Designing a nanobody against a DUF4296 protein from Fodinibius

A helical protein surface often sets greasy side chains right beside polar and charged ones. A binder has to cover the former while giving the latter partners to replace the water it displaces. That is the problem posed by this site on a DUF4296 domain-containing protein from Fodinibius, and the binder is a nanobody of 117 residues. All structures and binding effects here are computed, and none has been tested by experiment.

Target sequence: MKWLSLLIFLLLLSTSSCSENPSKPDQLIKEDKYIDLMVELQLVRSYGETNSLDSLTVDSLTDEIFQKYETTDSVFVQSHNYYQQFPEKQLSRIEKAIERLKMDQVSDTTKQDTTTN

Starting nanobody: QVQLQESGGGLVQAGGSLRLSCKASGISISTAITTWYRQAPGKERELVALILPSGHTFTVDSVKGRFTISRDNVQNTVYLEMNNLKPEDTAVYYCNAFNYLDNANYWGQGTQVTVSS

Predicted starting complex, target first:
């Protein structure tokens, strides 16, 4: 259900694409980092909706994610608008995001011996 | 059976420090969104800090710079380091773990923190 909601949300954001050459933004987030950002943002959205977090708290979480990835909301939106103009590739990116959300148990084993604050 | 057990609360004078622990079993904290909440008498429960599966952290403005969330994946334990404590920090502190695959929340029983003037 929520995976279909994510796919529907991303598809509904696809405006009618001009057949023109899409303009690549100056600060395009690399595809792999962009996918990681989609995952993190969806986690925050899902948590916030389930736990009725106010919008200011969700915005703060989102800003901290952008800071950690050394980017901004504006740069992410520009990158998203660019990537979504390529529907087949964007579907592939969404599928990778969903796969990363499902693979949590695999990433656990390589990071267990290094915990510092 | 998922269980969360908070510890480390107690009575402390203003300006003092405490370290709360939340030990989890039946769920891996490295794959959950793990959150500290607090609830003062007569007030609504409020989010204090959270840590994402990626290790990114968020702390609300009222405690930023004073409270730090961290985790130890080997011990399956999340921590809240609280410094420069103030009387308004007096509350029951709850640990929450959120499984984002099924939107399930798990709660500990809480630990009392009391900050005297």

Numbering runs sequentially along each chain and follows no antibody scheme. Swaps are always in the nanobody, whose binding loops are CDR1, CDR2 and CDR3. Each design is built from and compared with the reference, the best design so far, which is initially the starting nanobody.

Design 1. What happens when CDR2 takes L50N and F58L together? Prediction: binding is far weaker, and no reliable complex emerges. In the reference, nanobody L50 rests on target L61, while nanobody F58 covers T57, S60, L61 and E64 of the same target helix. A polar amide and a smaller side chain probably cover this patch poorly, though their effects cannot be separated.

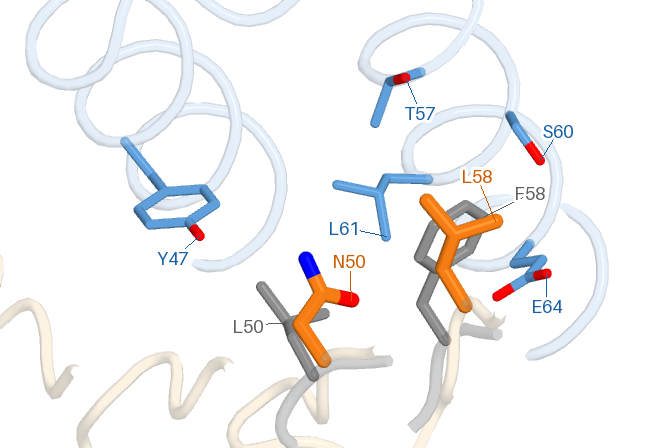
F58L and L50N near target Y47, T57, S60, L61 and E64, with old side chains gray, new ones orange and target residues blue. The close-ups each come from a single predicted structure, whose polar contacts are dashed; a bond that most other predictions lack is treated as absent in the text.

Design 2. How does S28L in CDR1 fare alongside L101S in CDR3? Prediction: binding is stronger. Nanobody L101 lay against target K102, whereas the serine hydrogen-bonds to target D104, including through its backbone. Nanobody Y100 also gains a hydrogen bond to target Q42. Position 28, previously without a steady contact, now grazes target V106. A small hydroxyl plausibly suits an aspartate neighbor, but neither swap is tested alone. Both enter the reference.

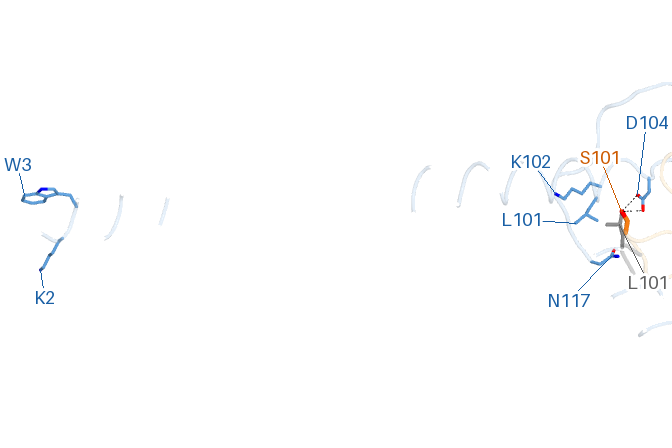
L101S with target L101, K102 and D104.

Design 3. What do L52V and F58Y do in CDR2? Prediction: the pair is severely damaging, leaving no trustworthy binding arrangement. Nanobody L52 had reached target E40, V44 and I65, and nanobody F58 had covered target S60, L61 and E64. Valine shortens the reach, while tyrosine adds a hydroxyl that needs room and a partner. Either could be responsible.

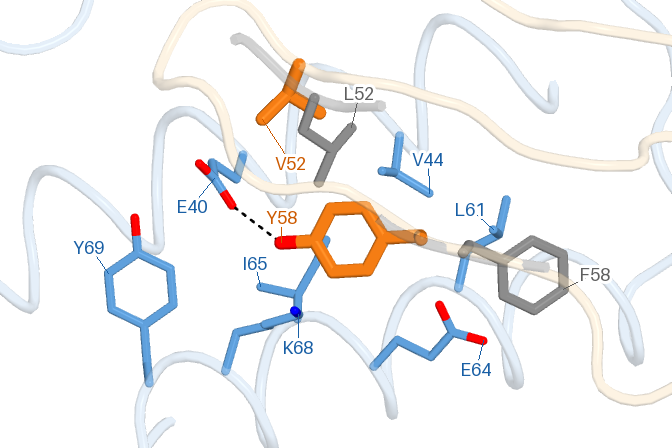
F58Y and L52V near target E40, V44, L61, E64 and I65.

Design 4. What is the effect of F58P alone? Prediction: binding is weaker. Proline still meets target L61 and E64 but loses target S60, and a new contact between nanobody L50 and target Y47 does not make up the difference. The broad phenyl ring probably covers the helix better, and proline may also strain the nanobody backbone.

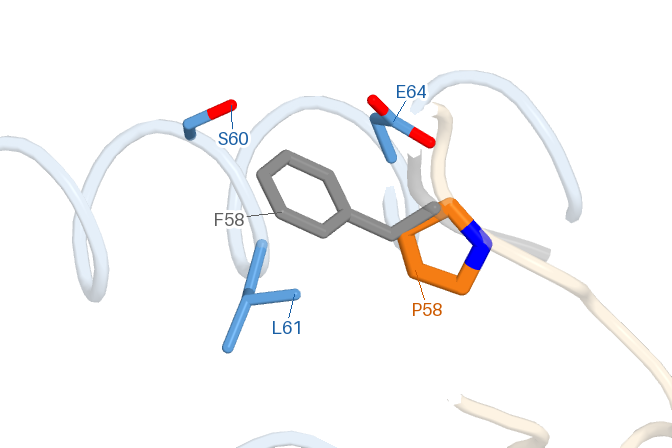
F58P beside target S60, L61 and E64.

Design 5. And L50H by itself? Prediction: this design is far inferior by the score, and the complex cannot be placed with confidence. The original leucine met target L61, hydrocarbon against hydrocarbon. Histidine, like the earlier asparagine, brings polar atoms to that spot, which suggests that nanobody position 50 needs a nonpolar side chain.

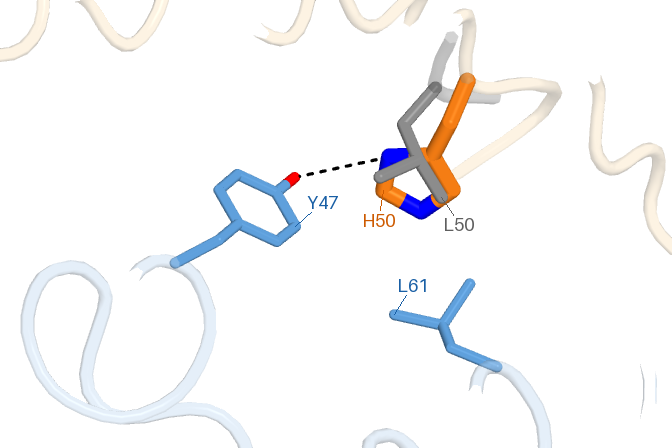
L50H near target Y47 and L61.

Design 6. How does CDR1 respond to G26P with L28D? Prediction: the pair is tolerated, with about the same score, and the reference stays. Neither glycine nor proline at nanobody position 26 holds a steady contact, and the aspartate gives up only a glancing touch on target V106. This edge of the loop seems to contribute little here.

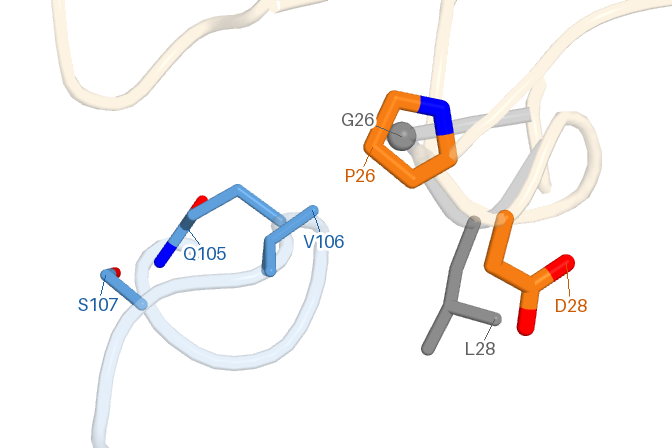
L28D and G26P near target Q105, V106 and S107.

Design 7. What comes of adding a hydroxyl in CDR3 with F98Y? Prediction: the swap is advantageous. The ring stays against target S46, Y47 and T50 and now hydrogen-bonds to that serine. Elsewhere, nanobody L28 forms a backbone-to-backbone hydrogen bond with target Q105, and nanobody N99 meets target V106. Tyrosine apparently suits a helix face rich in hydroxyls, adding a polar link while keeping the packing. This design becomes the reference.

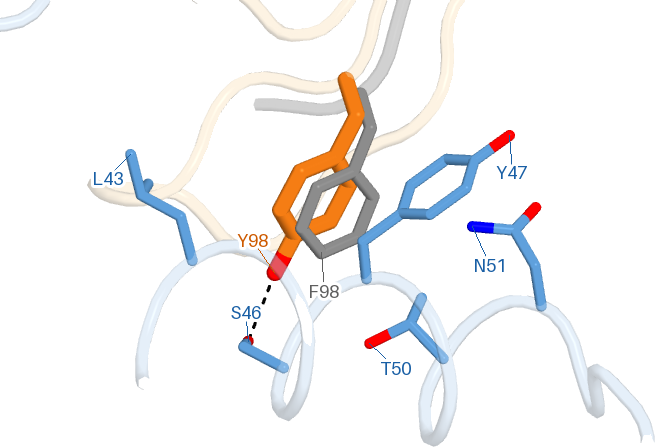
F98Y among target L43, S46, Y47, T50 and N51.

Design 8. Two residues along, what does Y100V do? Prediction: binding is weaker. The tyrosine lay against target Q42, L43, S46 and L101, with hydrogen bonds to target Q42 and, through its backbone, target D104. Valine keeps only target L43, and nearby nanobody residues let go of target Q105 and V106. It seems too short to span this part of the site.

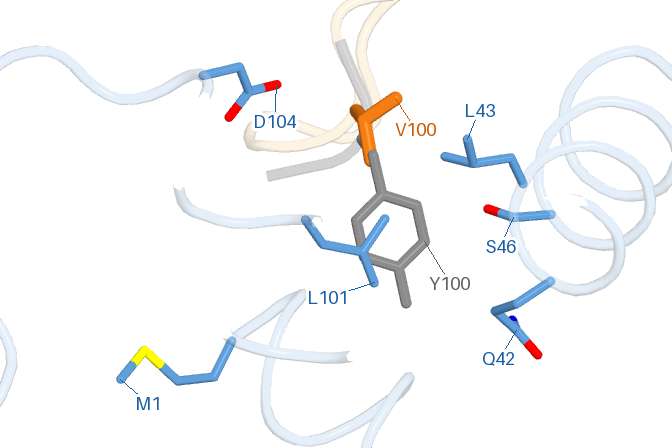
Y100V with target Q42, L43, S46, L101 and D104.

Design 9. What if F58Y is paired with Y98L? Prediction: the combination is highly damaging, and no dependable complex forms in the model. Leucine lacks the hydroxyl that bonded to target S46, while the other swap alters the ring lying on target S60, L61 and E64. Both designs containing F58Y lose a credible fit, which casts suspicion on it without isolating it.

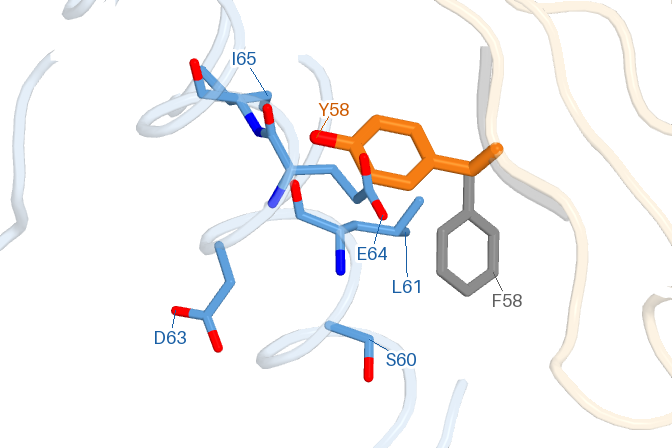
F58Y laid onto the reference pose, beside target S60, L61, D63, E64 and I65.

Design 10. How do I33V in CDR1 and N99D in CDR3 compare with the reference? Prediction: binding is essentially unchanged, and neither swap is kept. Valine retains target Y47 but loses target L43, and aspartate drops the asparagine's contact with target V106. Nanobody F58 gains target T57, while hydrogen bonds from nanobody L28 and H56 disappear. The lost contacts may be minor, or offset by the gain.

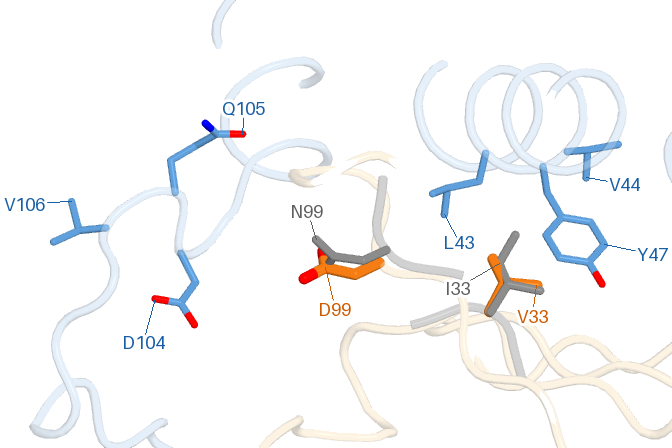
I33V and N99D near target L43, Y47, Q105 and V106.

Design 11. What follows from Y98V and Y100H together in CDR3? Prediction: binding is much weaker. Valine keeps target Y47 and T50 but loses target S46, and histidine holds only target L43. New hydrogen bonds from nanobody N96 and N103, to target Y47 and S46 respectively, do not compensate. Shrinking both tyrosines probably leaves too little of the helix covered, though each swap's share is unknown.

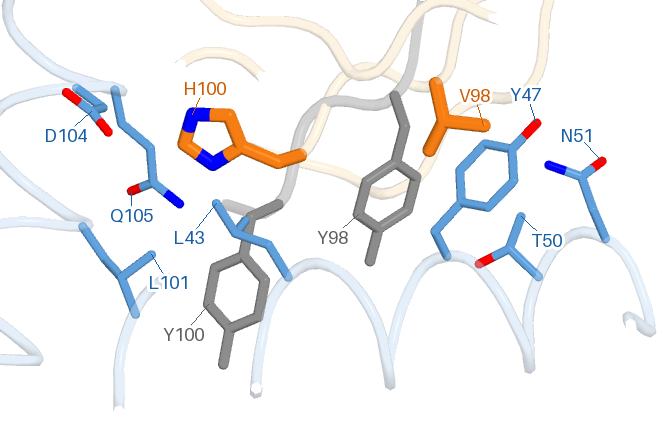
Y100H and Y98V near target L43, Y47, T50 and L101.

Design 12. What about T35L in CDR1 with P53Y in CDR2? Prediction: the design is markedly inferior by the score. Leucine touches target Y47 but cannot make the threonine's hydrogen bond. Where proline met only target L43, tyrosine also reaches target D36, V39 and E40, hydrogen-bonding to both acidic residues. The nanobody shifts, however, and its I33 leaves target Y47. The added contacts may come at the cost of a better overall fit.

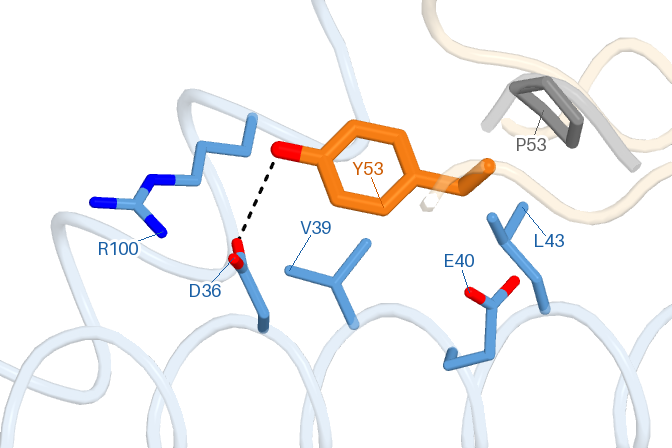
P53Y with target D36, V39, E40 and L43.

Design 13. How does Y100R perform in CDR3? Prediction: the swap is strongly damaging. Arginine touches target L43 and hydrogen-bonds to target S46, but loses target Q42, L101 and D104. Its charge finds no salt bridge. Taken with valine and histidine, this suggests that length or polarity alone cannot replace the tyrosine's broad ring and hydroxyl.

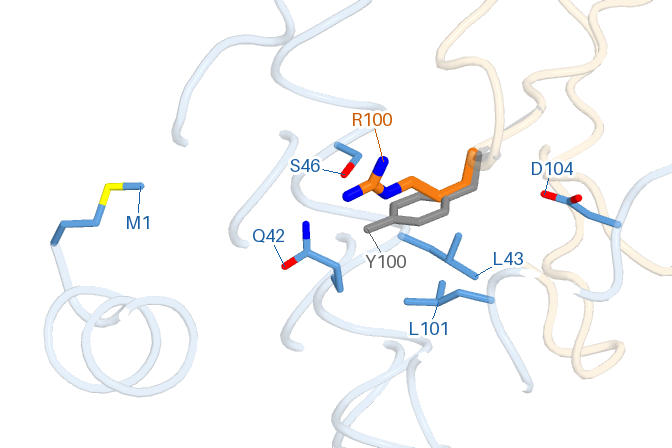
Y100R with target Q42, L43, S46, L101 and D104.

Design 14. Where do F58V in CDR2 and N103H in CDR3 lead? Prediction: binding is weaker. Like proline, valine keeps target L61 and E64 but misses target S60. Histidine trades the asparagine's hydrogen bond with target T50 for a contact with target K2, although nanobody Y98 picks up a bond to that threonine. Reduced coverage at nanobody position 58 is a plausible cause, but both swaps may contribute.

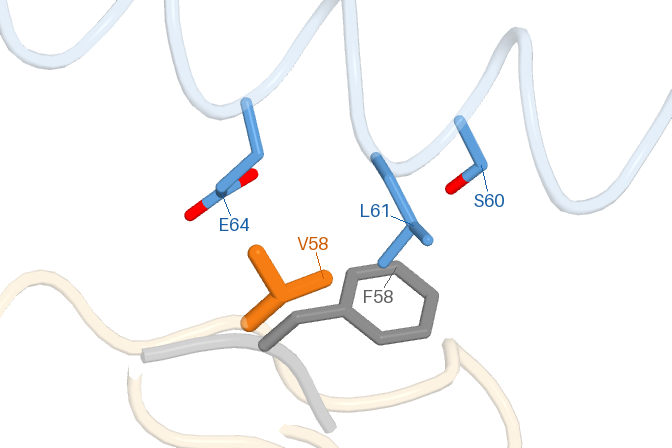
F58V beside target S60, L61 and E64.

Design 15. What is the result of T31H in CDR1 with L52I in CDR2? Prediction: the pair is damaging. Histidine lies against target M103 and D104, giving up the threonine's hydrogen bond to the backbone of target Q105. Isoleucine meets target E40 in place of the nonpolar V44 and I65. Either a lost polar anchor or poorer hydrophobic packing could explain the decline.

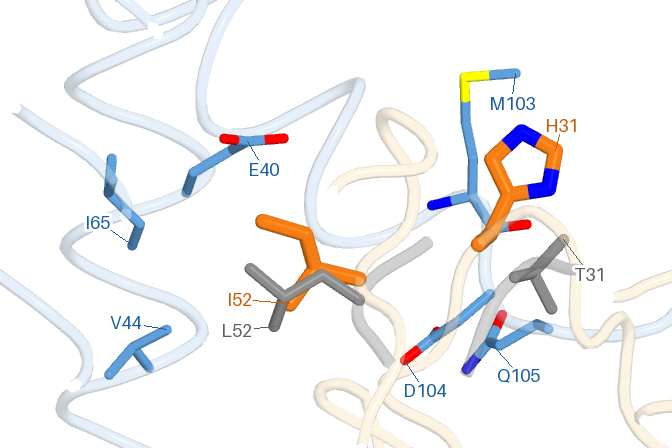
T31H and L52I near target E40, V44, I65, M103, D104 and Q105.

Design 16. How do H56F in CDR2 and N103K in CDR3 fare? Prediction: the design is superior by the score. Histidine hydrogen-bonded to target E40 and touched target K68 and Y69, whereas phenylalanine lies along target L61, E64, I65 and K68. Lysine only brushes target S46 and T50, giving up the asparagine's hydrogen bond, while nanobody Y98 gains bonds to target T50 and the backbone of S46. Better burial of the nonpolar helix face is a likely reason, though the swaps are not separated. Both pass into the reference.

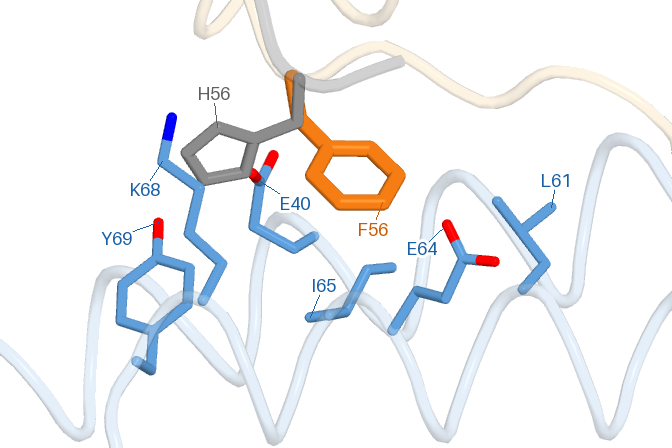
H56F with target E40, L61, E64, I65, K68 and Y69.

Design 17. What happens with F58I in CDR2 and N105Q in CDR3? Prediction: binding is far weaker. Isoleucine keeps target L61 and E64 but loses target S60, and nanobody D61 now sits near target E64, where like charges may repel. Glutamine preserves the hydrogen bond to target N51 and adds contact with target T50. This points toward position 58 without clearing the other swap.

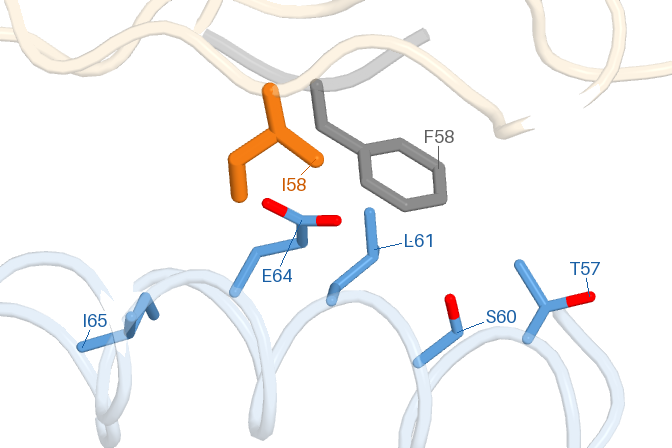
F58I near target T57, S60, L61, E64 and I65.

Design 18. What does a larger ring do in CDR2, with F56W? Prediction: the swap is heavily damaging. Tryptophan touches the same target residues as phenylalanine, L61, E64, I65 and K68, and nanobody L52 even gains contact with target V44. These contacts do not explain the drop. The bulkier ring may simply fit less comfortably.

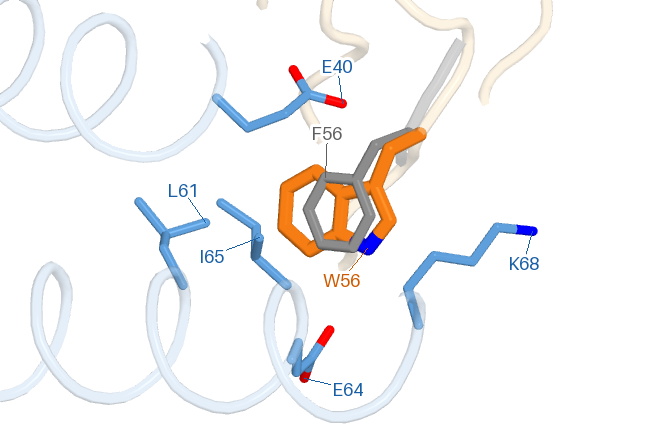
F56W with target L61, E64, I65 and K68.

Design 19. How does L52F in CDR2 combine with Y98Q in CDR3? Prediction: the pair is tolerated, scoring about level with the reference, which is retained. Leucine only skimmed target E40, V44 and I65, while phenylalanine settles on target L43 and V44. Glutamine still touches target Y47 and T50 but loses the tyrosine's hydrogen bonds. Nanobody N96 and S101 gain bonds to target Y47 and D104, respectively. Gains may be balancing losses, so neither swap can be called neutral alone.

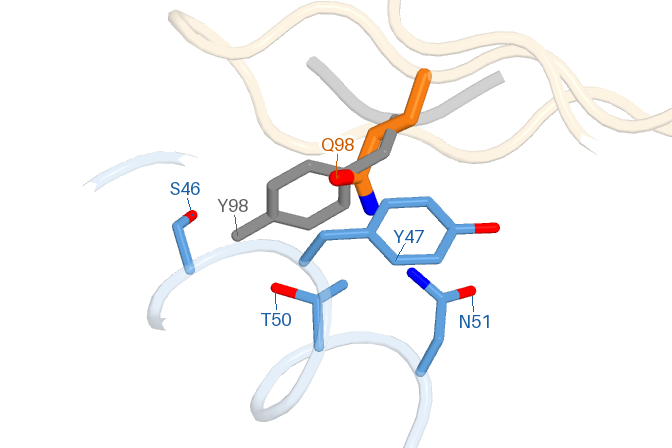
Y98Q with target S46, Y47, T50 and N51.

The best overall is design 16, which carries S28L, H56F, F98Y, L101S and N103K. Its predicted binding is far stronger than that of the starting nanobody, and its interface is modeled with confidence.

Final nanobody: QVQLQESGGGLVQAGGSLRLSCKASGILISTAITTWYRQAPGKERELVALILPSGFTFTVDSVKGRFTISRDNVQNTVYLEMNNLKPEDTAVYYCNAYNYSDKANYWGQGTQVTVSS

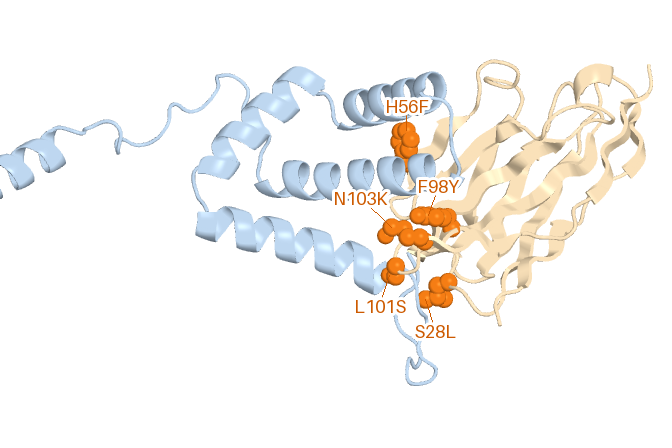
The whole final complex, with the target pale blue, the nanobody pale orange and side chains that differ from the start shown as orange spheres.

What does this target want from a binder? On the target helix bearing L61, E64 and I65, the predictions favor nonpolar cover: leucine at nanobody position 50 and phenylalanine at 56 and 58. Framework K64 of the nanobody adds a salt bridge to target E64.

Along the target helix from Q42 to N51, they favor side chains that both pack and hydrogen-bond, especially tyrosine at nanobody positions 98 and 100, although glutamine at 98 is tolerated together with L52F. The best model also has nanobody T35 and Y37 bonding to target Y47, nanobody S54 to target E40, and nanobody N105 to target N51. Near target D104 and Q105, small hydroxyl residues at nanobody positions 31 and 101 appear suitable.

The predictions argue against polar residues at nanobody position 50, tryptophan at 56, and the replacements tried for F58 and Y100, though several were tested only in pairs. Positions 26, 28, 33 and 99 look more forgiving. Throughout, the models favor a side chain whose shape and chemistry match its patch over one that merely adds bulk or contacts.